The target is a nuclear transport factor 2 family protein from Rhodococcus. Its site is a stretch of β-sheet bearing hydrophobic, hydroxyl and charged side chains, and a 74-residue minibinder lays two helices across it.

Target sequence: MSIDSNLALLRYYAALDRSDAAAALGMVEPDVAFTLTLPGAVTRGRGPDDLRAYIDNRGTTERRHVPLRATRTDDVEFVYGAVTESGNVTGHFSATARVTDAGRIAAYLVVFDPEARVVESSTA

Starting binder: GEEEEEEEEEEEELKKLIKKLIRYIKQFKEHMDPDDEDAKEQIPLMILHVKELAKYVKDKKFIAEVEKFLKELQ

All structures and binding effects here are model predictions, not experimental findings. Each mutant carries one or more replacements in the binder and is compared with the baseline, the best design up to that point.

## L45I

Mutant L45I is predicted to be affinity-lowering, so the starting design remains the baseline. Leu45, on the binder's second helix, nestles among the target's Thr96, Ala97, Ala107 and Tyr108. With isoleucine, the complex cannot be placed reliably. Branching next to the backbone may fit this spot less well and is also less favorable in a helix.

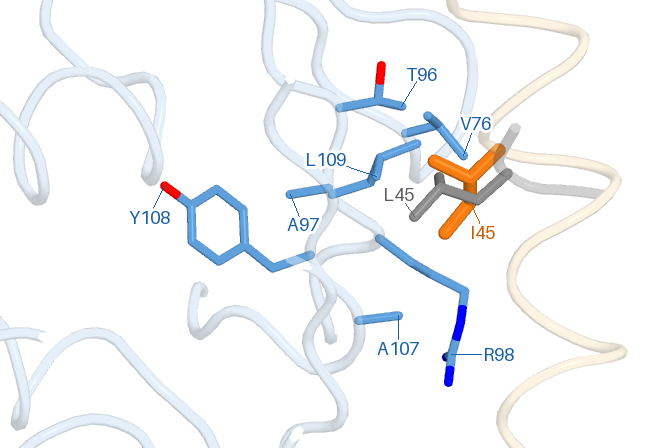
L45I near the target's Thr96, Ala97, Ala107 and Tyr108, with the old side chain gray, the new one orange and target residues blue. Dashes in these pictures mark polar contacts in a single prediction; the text goes by what most predictions agree on, which may be fewer bonds.

## E41H

E41H vs. the baseline: much weaker predicted binding. The binder's Glu41, also on the second helix, forms a salt bridge with the target's Arg98, while the mutant has no dependable binding mode. Histidine is mostly uncharged and probably a poor substitute for a carboxylate beside arginine.

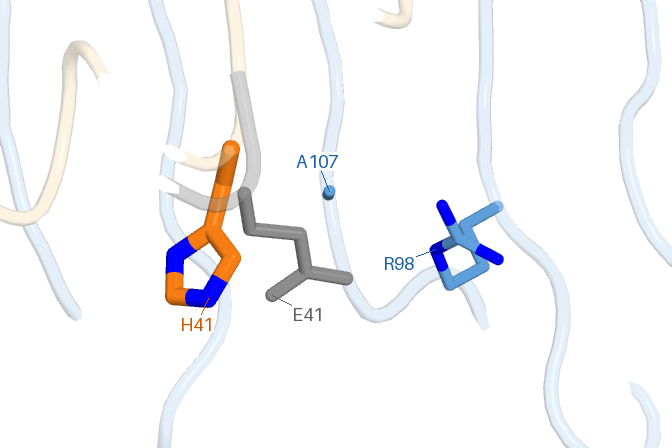
E41H with the target's Arg98 and Ala107.

## L21M

The short version for L21M: likely no change in predicted binding. On the binder's first helix, methionine rests against the target's Val111 just as leucine does. A few nearby contacts drop out, but one flexible hydrophobic side chain seems to serve as well as the other. The baseline keeps leucine.

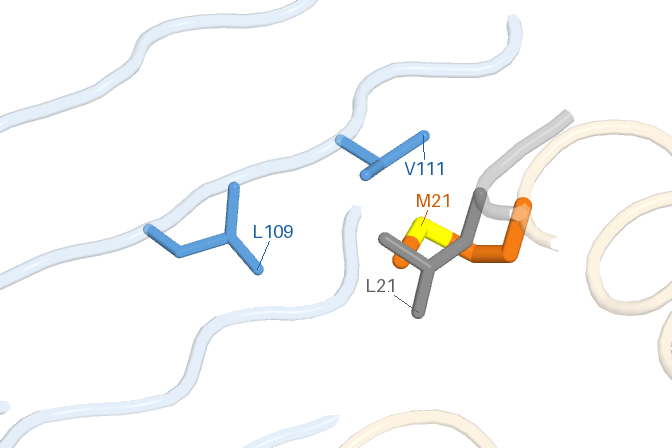
L21M with the target's Leu109 and Val111.

## E10Y

Following E10Y, the target is expected to be bound less well than by the baseline. Glu10, early in the binder's first helix, pairs with the target's Arg69 and leans on its Tyr80. The mutant yields no trustworthy arrangement, so it is unclear whether the lost charge or the bulky ring is responsible.

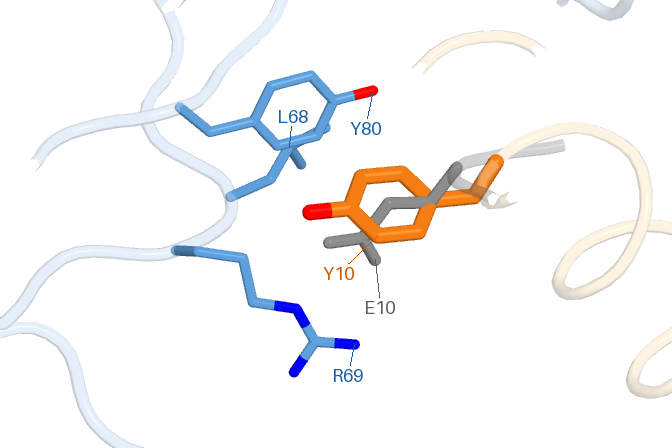
E10Y laid onto the earlier design's pose, with the target's Leu68, Arg69 and Tyr80.

## E9F

Consider E9F, which is predicted to leave binding about the same. The binder's Glu9 has no lasting contact, whereas phenylalanine reaches the target's Arg69, Val118 and Val119. Meanwhile, the binder's Glu10 loses its hold on the target's Arg69 and Tyr80. Gains and losses may cancel, and the replacement is not kept.

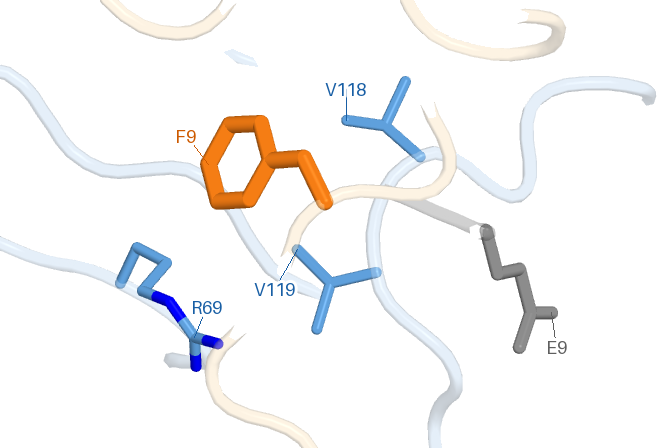
E9F with the target's Arg69, Val118 and Val119, the old binder laid onto the new pose.

## K16R/Y56W

Mutant K16R/Y56W gives predicted affinity parity. The binder's Lys16 only grazes the target's Asp113, while arginine forms a salt bridge with it. On the second helix, tryptophan takes over the contact of the binder's Tyr56 with the target's Arg69, offering another aromatic face to the cation. The pair is tolerated but not carried forward.

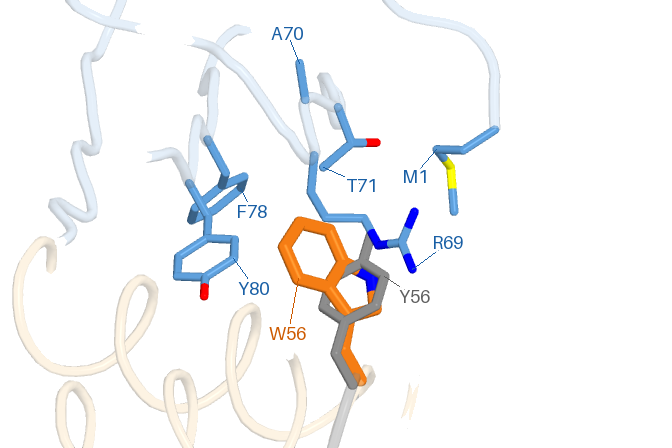
Y56W with the target's Arg69, Thr71, Phe78 and Tyr80.

## Y24V

Mutant Y24V is predicted to be strongly affinity-enhancing and becomes the baseline. Tyr24, on the binder's first helix, lies against the target's Thr35 and Val42, while valine meets its Thr37. On the second helix, the binder's Met46 now reaches the target's Thr35 and its Glu52 hydrogen-bonds to the target's Thr71, although some hydrogen bonds to the target backbone disappear. A plausible reading is that the ring crowds the interface and a small side chain lets both helices settle.

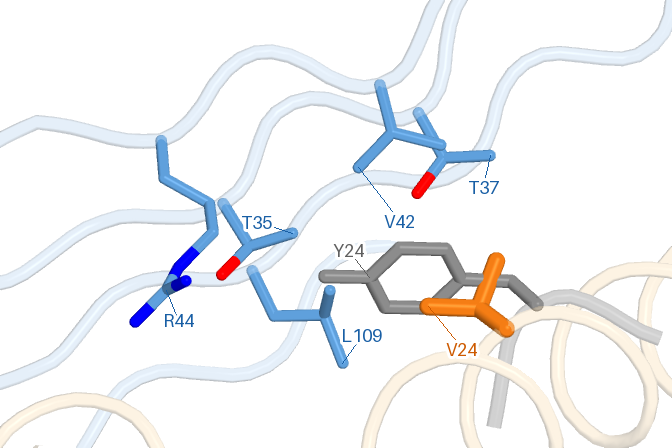
Y24V with the target's Thr35, Thr37 and Val42.

## E13I/P44E

E13I/P44E vs. the baseline: stronger predicted binding, and both replacements are carried forward. The binder's Glu13 touches the target's His92 but sits close to the like-charged Asp113. Isoleucine removes that repulsion and contacts the target's Tyr80 and His92. On the second helix, the binder's Pro44 has no steady partner, and glutamate just brushes the target's Arg98, though removing proline may steady the helix. Either replacement, or both, could account for the gain.

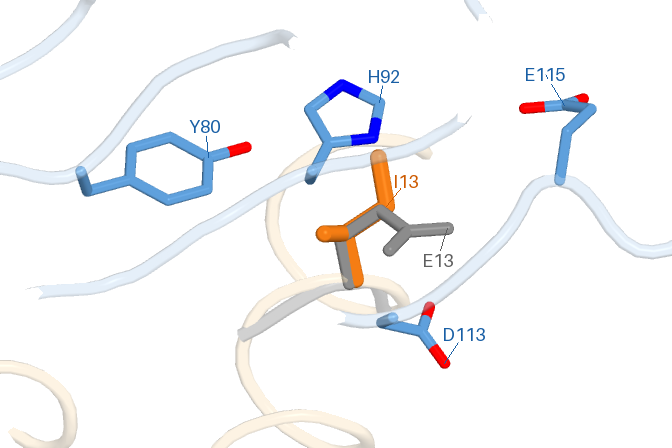
E13I with the target's Tyr80, His92 and Asp113.

## L21N

The short version for L21N: likely better predicted binding, making this the new baseline. Asparagine keeps leucine's contact with the target's Val111. The additions lie on the binder's second helix, where Gln42 hydrogen-bonds to the backbone of the target's Tyr108 and Leu45 picks up the target's Ala97 and Tyr108. Since methionine is neutral here, a more compact or more polar side chain may help indirectly, but the local contact does not explain the gain.

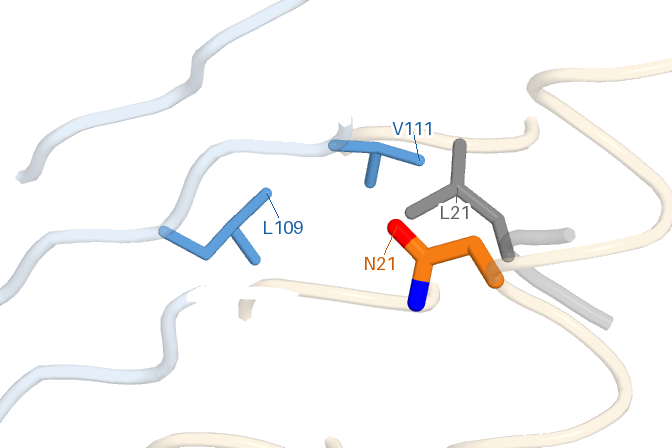
L21N with the target's Leu109 and Val111.

## K16R/Q42A

Following K16R/Q42A, the target is expected to be bound about as well as by the baseline, which stays in place. The binder's Gln42 hydrogen-bonds to the target backbone at Ala33, Thr35 and Tyr108, while alanine merely touches Thr35. At binder position 16, arginine adds a salt bridge to the target's Asp113 and a hydrogen bond to its Pro114 backbone, but the binder's Lys20 loses its own bridge to Asp113. Either the effects offset each other or the glutamine network matters less than it appears to.

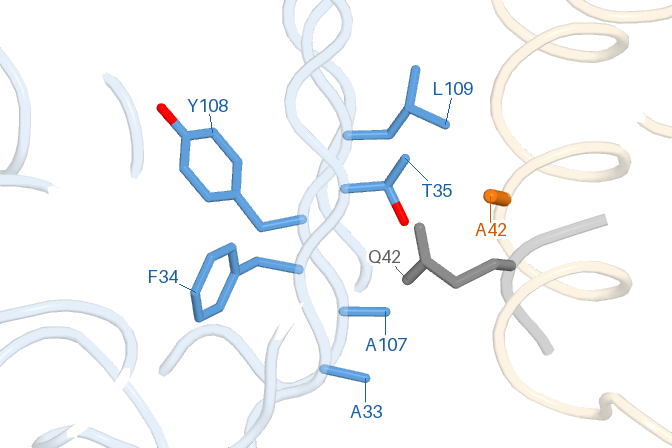
Q42A with the target's Ala33, Phe34, Thr35 and Tyr108.

## Q27Y

Consider Q27Y, which is predicted to worsen binding. Gln27, late in the binder's first helix, skims the target's Val42, and tyrosine finds no stable partner. Farther along, the binder's Leu17 moves from the target's Val111 and Asp113 toward His92 and Phe93. That shift also occurs in the neutral K16R/Q42A, so the contacts leave the loss unexplained.

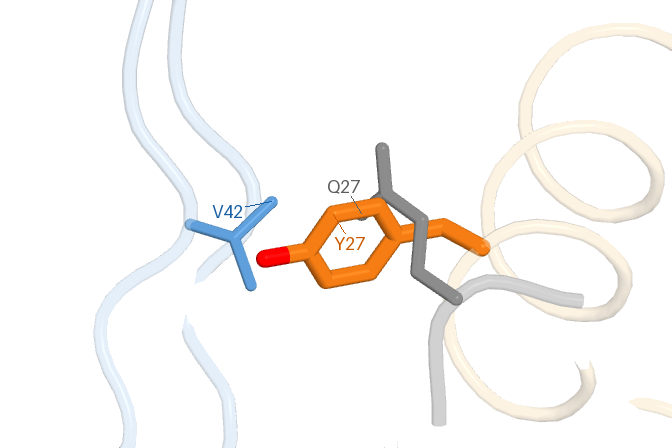
Q27Y with the target's Val42.

## E2K/Q27Y

Mutant E2K/Q27Y gives a predicted affinity loss. Binder position 2 stays clear of the target as either glutamate or lysine, and Tyr27 again goes unpartnered. The binder's Val24 also loses touch with the target's Val42. Because Q27Y is unfavorable alone, it is the likelier cause, and the charge reversal does not rescue it.

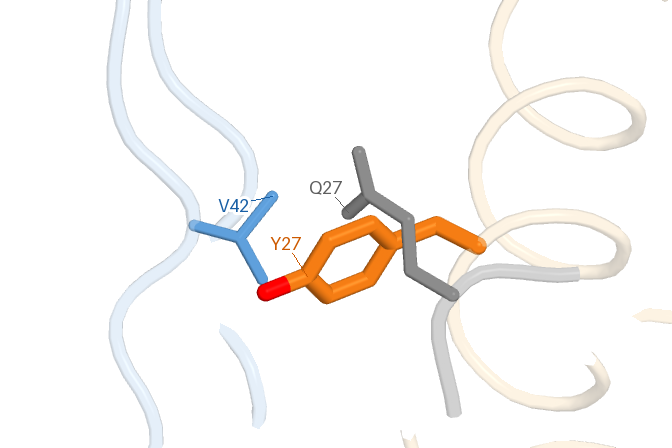
Q27Y with the target's Val42.

## K20I

Mutant K20I is predicted to be affinity-lowering. Lys20, on the binder's first helix, lies along the target's Val111, forms a salt bridge with its Asp113 and hydrogen-bonds to its Phe112 backbone. Isoleucine still touches Val111 and Asp113 but can make neither polar interaction, which suggests that the charged tip contributes something hydrophobic contact cannot replace.

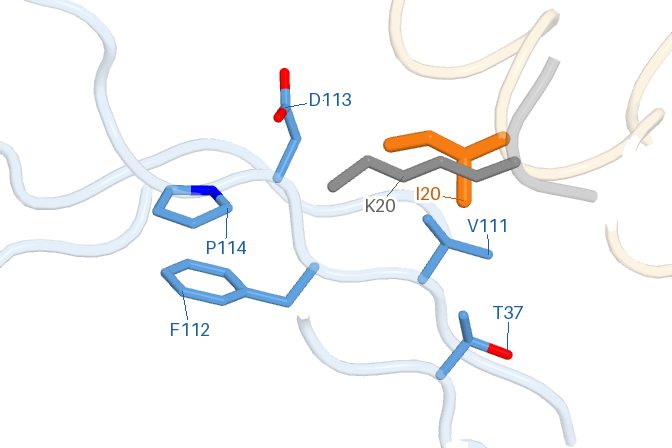
K20I with the target's Val111, Phe112 and Asp113.

## I13R

I13R vs. the baseline: equivalent predicted binding. Arginine keeps the contact with the target's His92, gives up Tyr80 and makes no salt bridge with the nearby Asp113. Binder position 13 apparently does not have to be hydrophobic. The baseline retains isoleucine.

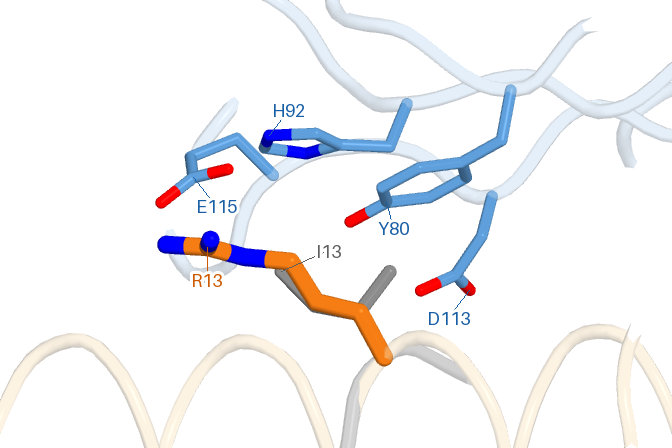
I13R with the target's Tyr80, His92 and Asp113.

## Y56K

The short version for Y56K: likely much worse predicted binding. The ring of the binder's Tyr56 lies against the target's Arg69, and lysine puts a positive charge beside that arginine instead. Repulsion together with the missing aromatic face probably explains the loss, consistent with tryptophan being tolerated in K16R/Y56W.

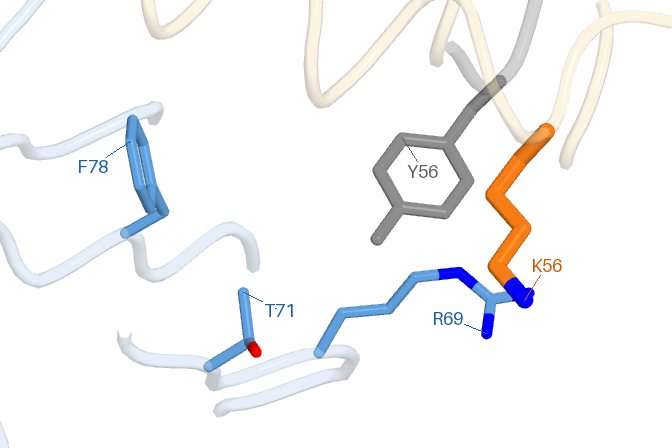
Y56K with the target's Arg69, Thr71 and Phe78.

## Q27W/E52W

Following Q27W/E52W, the target is expected to be bound less well than by the baseline. The binder's Glu52 hydrogen-bonds to the target's Thr71 and touches its Phe78. Tryptophan gives up that bond and spreads over a wider patch that includes the target's Arg69 and Tyr80. The binder's Trp27, like tyrosine there, has no steady contact. Blame cannot be assigned to either replacement, but the broader contact does not bring a net gain.

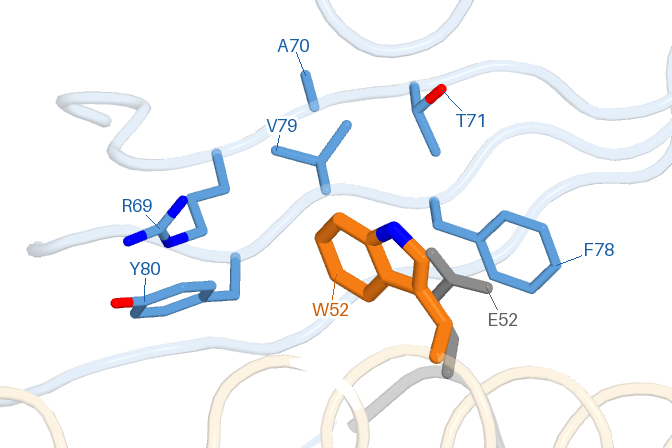
E52W with the target's Arg69, Thr71, Phe78 and Tyr80.

## L17E

Consider L17E, which is predicted to weaken binding. Leu17, midway along the binder's first helix, contacts the target's Tyr80, Val111 and Asp113. With glutamate the binder shifts, and the new side chain meets the target's His92 and hydrogen-bonds to its Ser94. The binder's Lys20 also loses its salt bridge to the target's Asp113. A carboxylate probably suits this largely hydrophobic spot poorly, especially with an aspartate alongside.

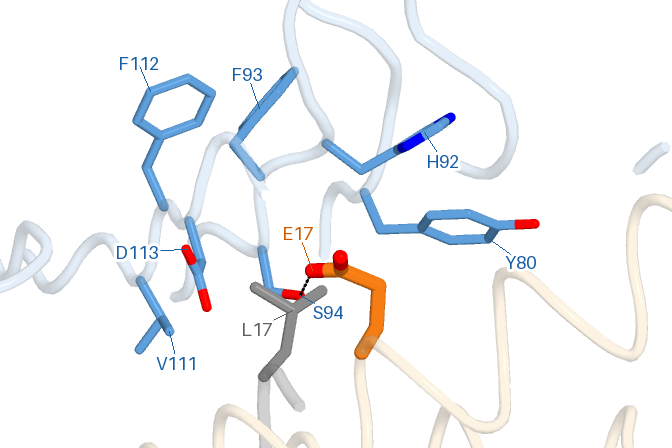
L17E with the target's Tyr80, His92, Ser94, Val111 and Asp113.

## I13V

Mutant I13V gives predicted affinity parity and is not adopted. Valine still touches the target's His92 but falls short of its Tyr80. As with arginine at this binder position, the Tyr80 contact seems dispensable.

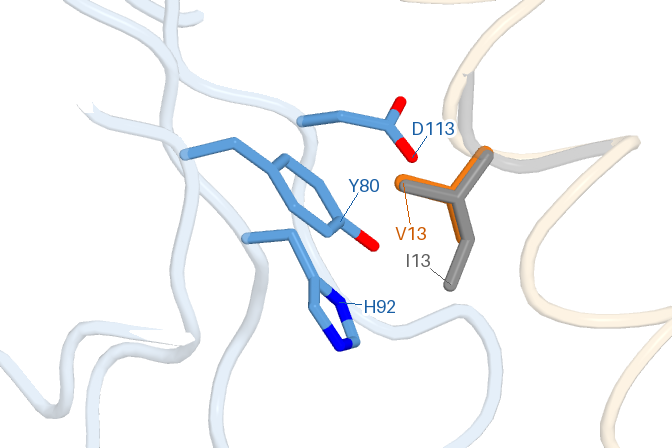
I13V with the target's Tyr80, His92 and Asp113.

## The resulting design

The best design carries E13I/L21N/Y24V/P44E. It is predicted to bind far better than the starting binder, and its interface is modelled with confidence.

Final binder: GEEEEEEEEEEEILKKLIKKNIRVIKQFKEHMDPDDEDAKEQIELMILHVKELAKYVKDKKFIAEVEKFLKELQ

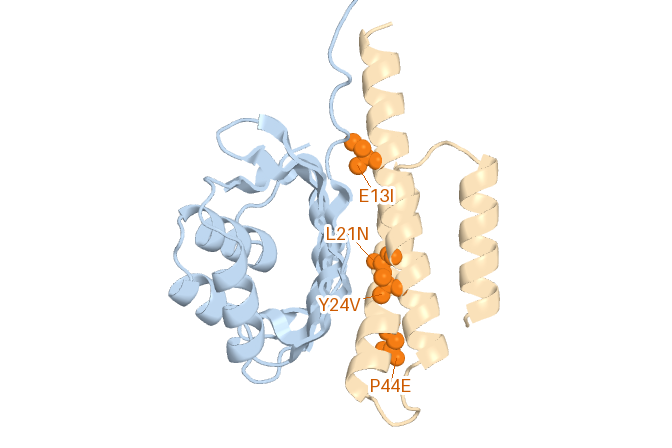
The whole final complex, with the target pale blue, the binder pale orange and the side chains that differ from the start as orange spheres.

## What the target favors

On the binder's first helix, the predictions favor a small side chain at position 24, where valine for tyrosine gives the largest gain, and asparagine over leucine at 21. They favor a hydrophobic Leu17 by the target's Tyr80 and Val111, a positive Lys20 by its Asp113, and Glu10 over tyrosine by its Arg69. Binder position 13 accepts isoleucine, valine or arginine. Avoiding an acid there is sensible, though that benefit is not separated from P44E.

On the second helix, the predictions favor leucine over isoleucine at 45, glutamate over histidine at 41, and an aromatic ring at 56 against the target's Arg69. The binder's His49 hydrogen-bonds to the target's Ser94 and Thr96, with Met46, Leu48 and Leu53 supplying hydrophobic contact around it, but none of these binder positions is varied. The binder's Gln42 is well connected, yet can be lost without predicted cost when K16R accompanies the change.

The predictions argue against a positive charge at binder position 56, an acid at 17 and large rings at 24 or 27. Extra aromatic contact at 9 or 52 brings no net predicted gain in the mutants tried. Overall, they favor a close fit to the sheet and complementary charges over added bulk.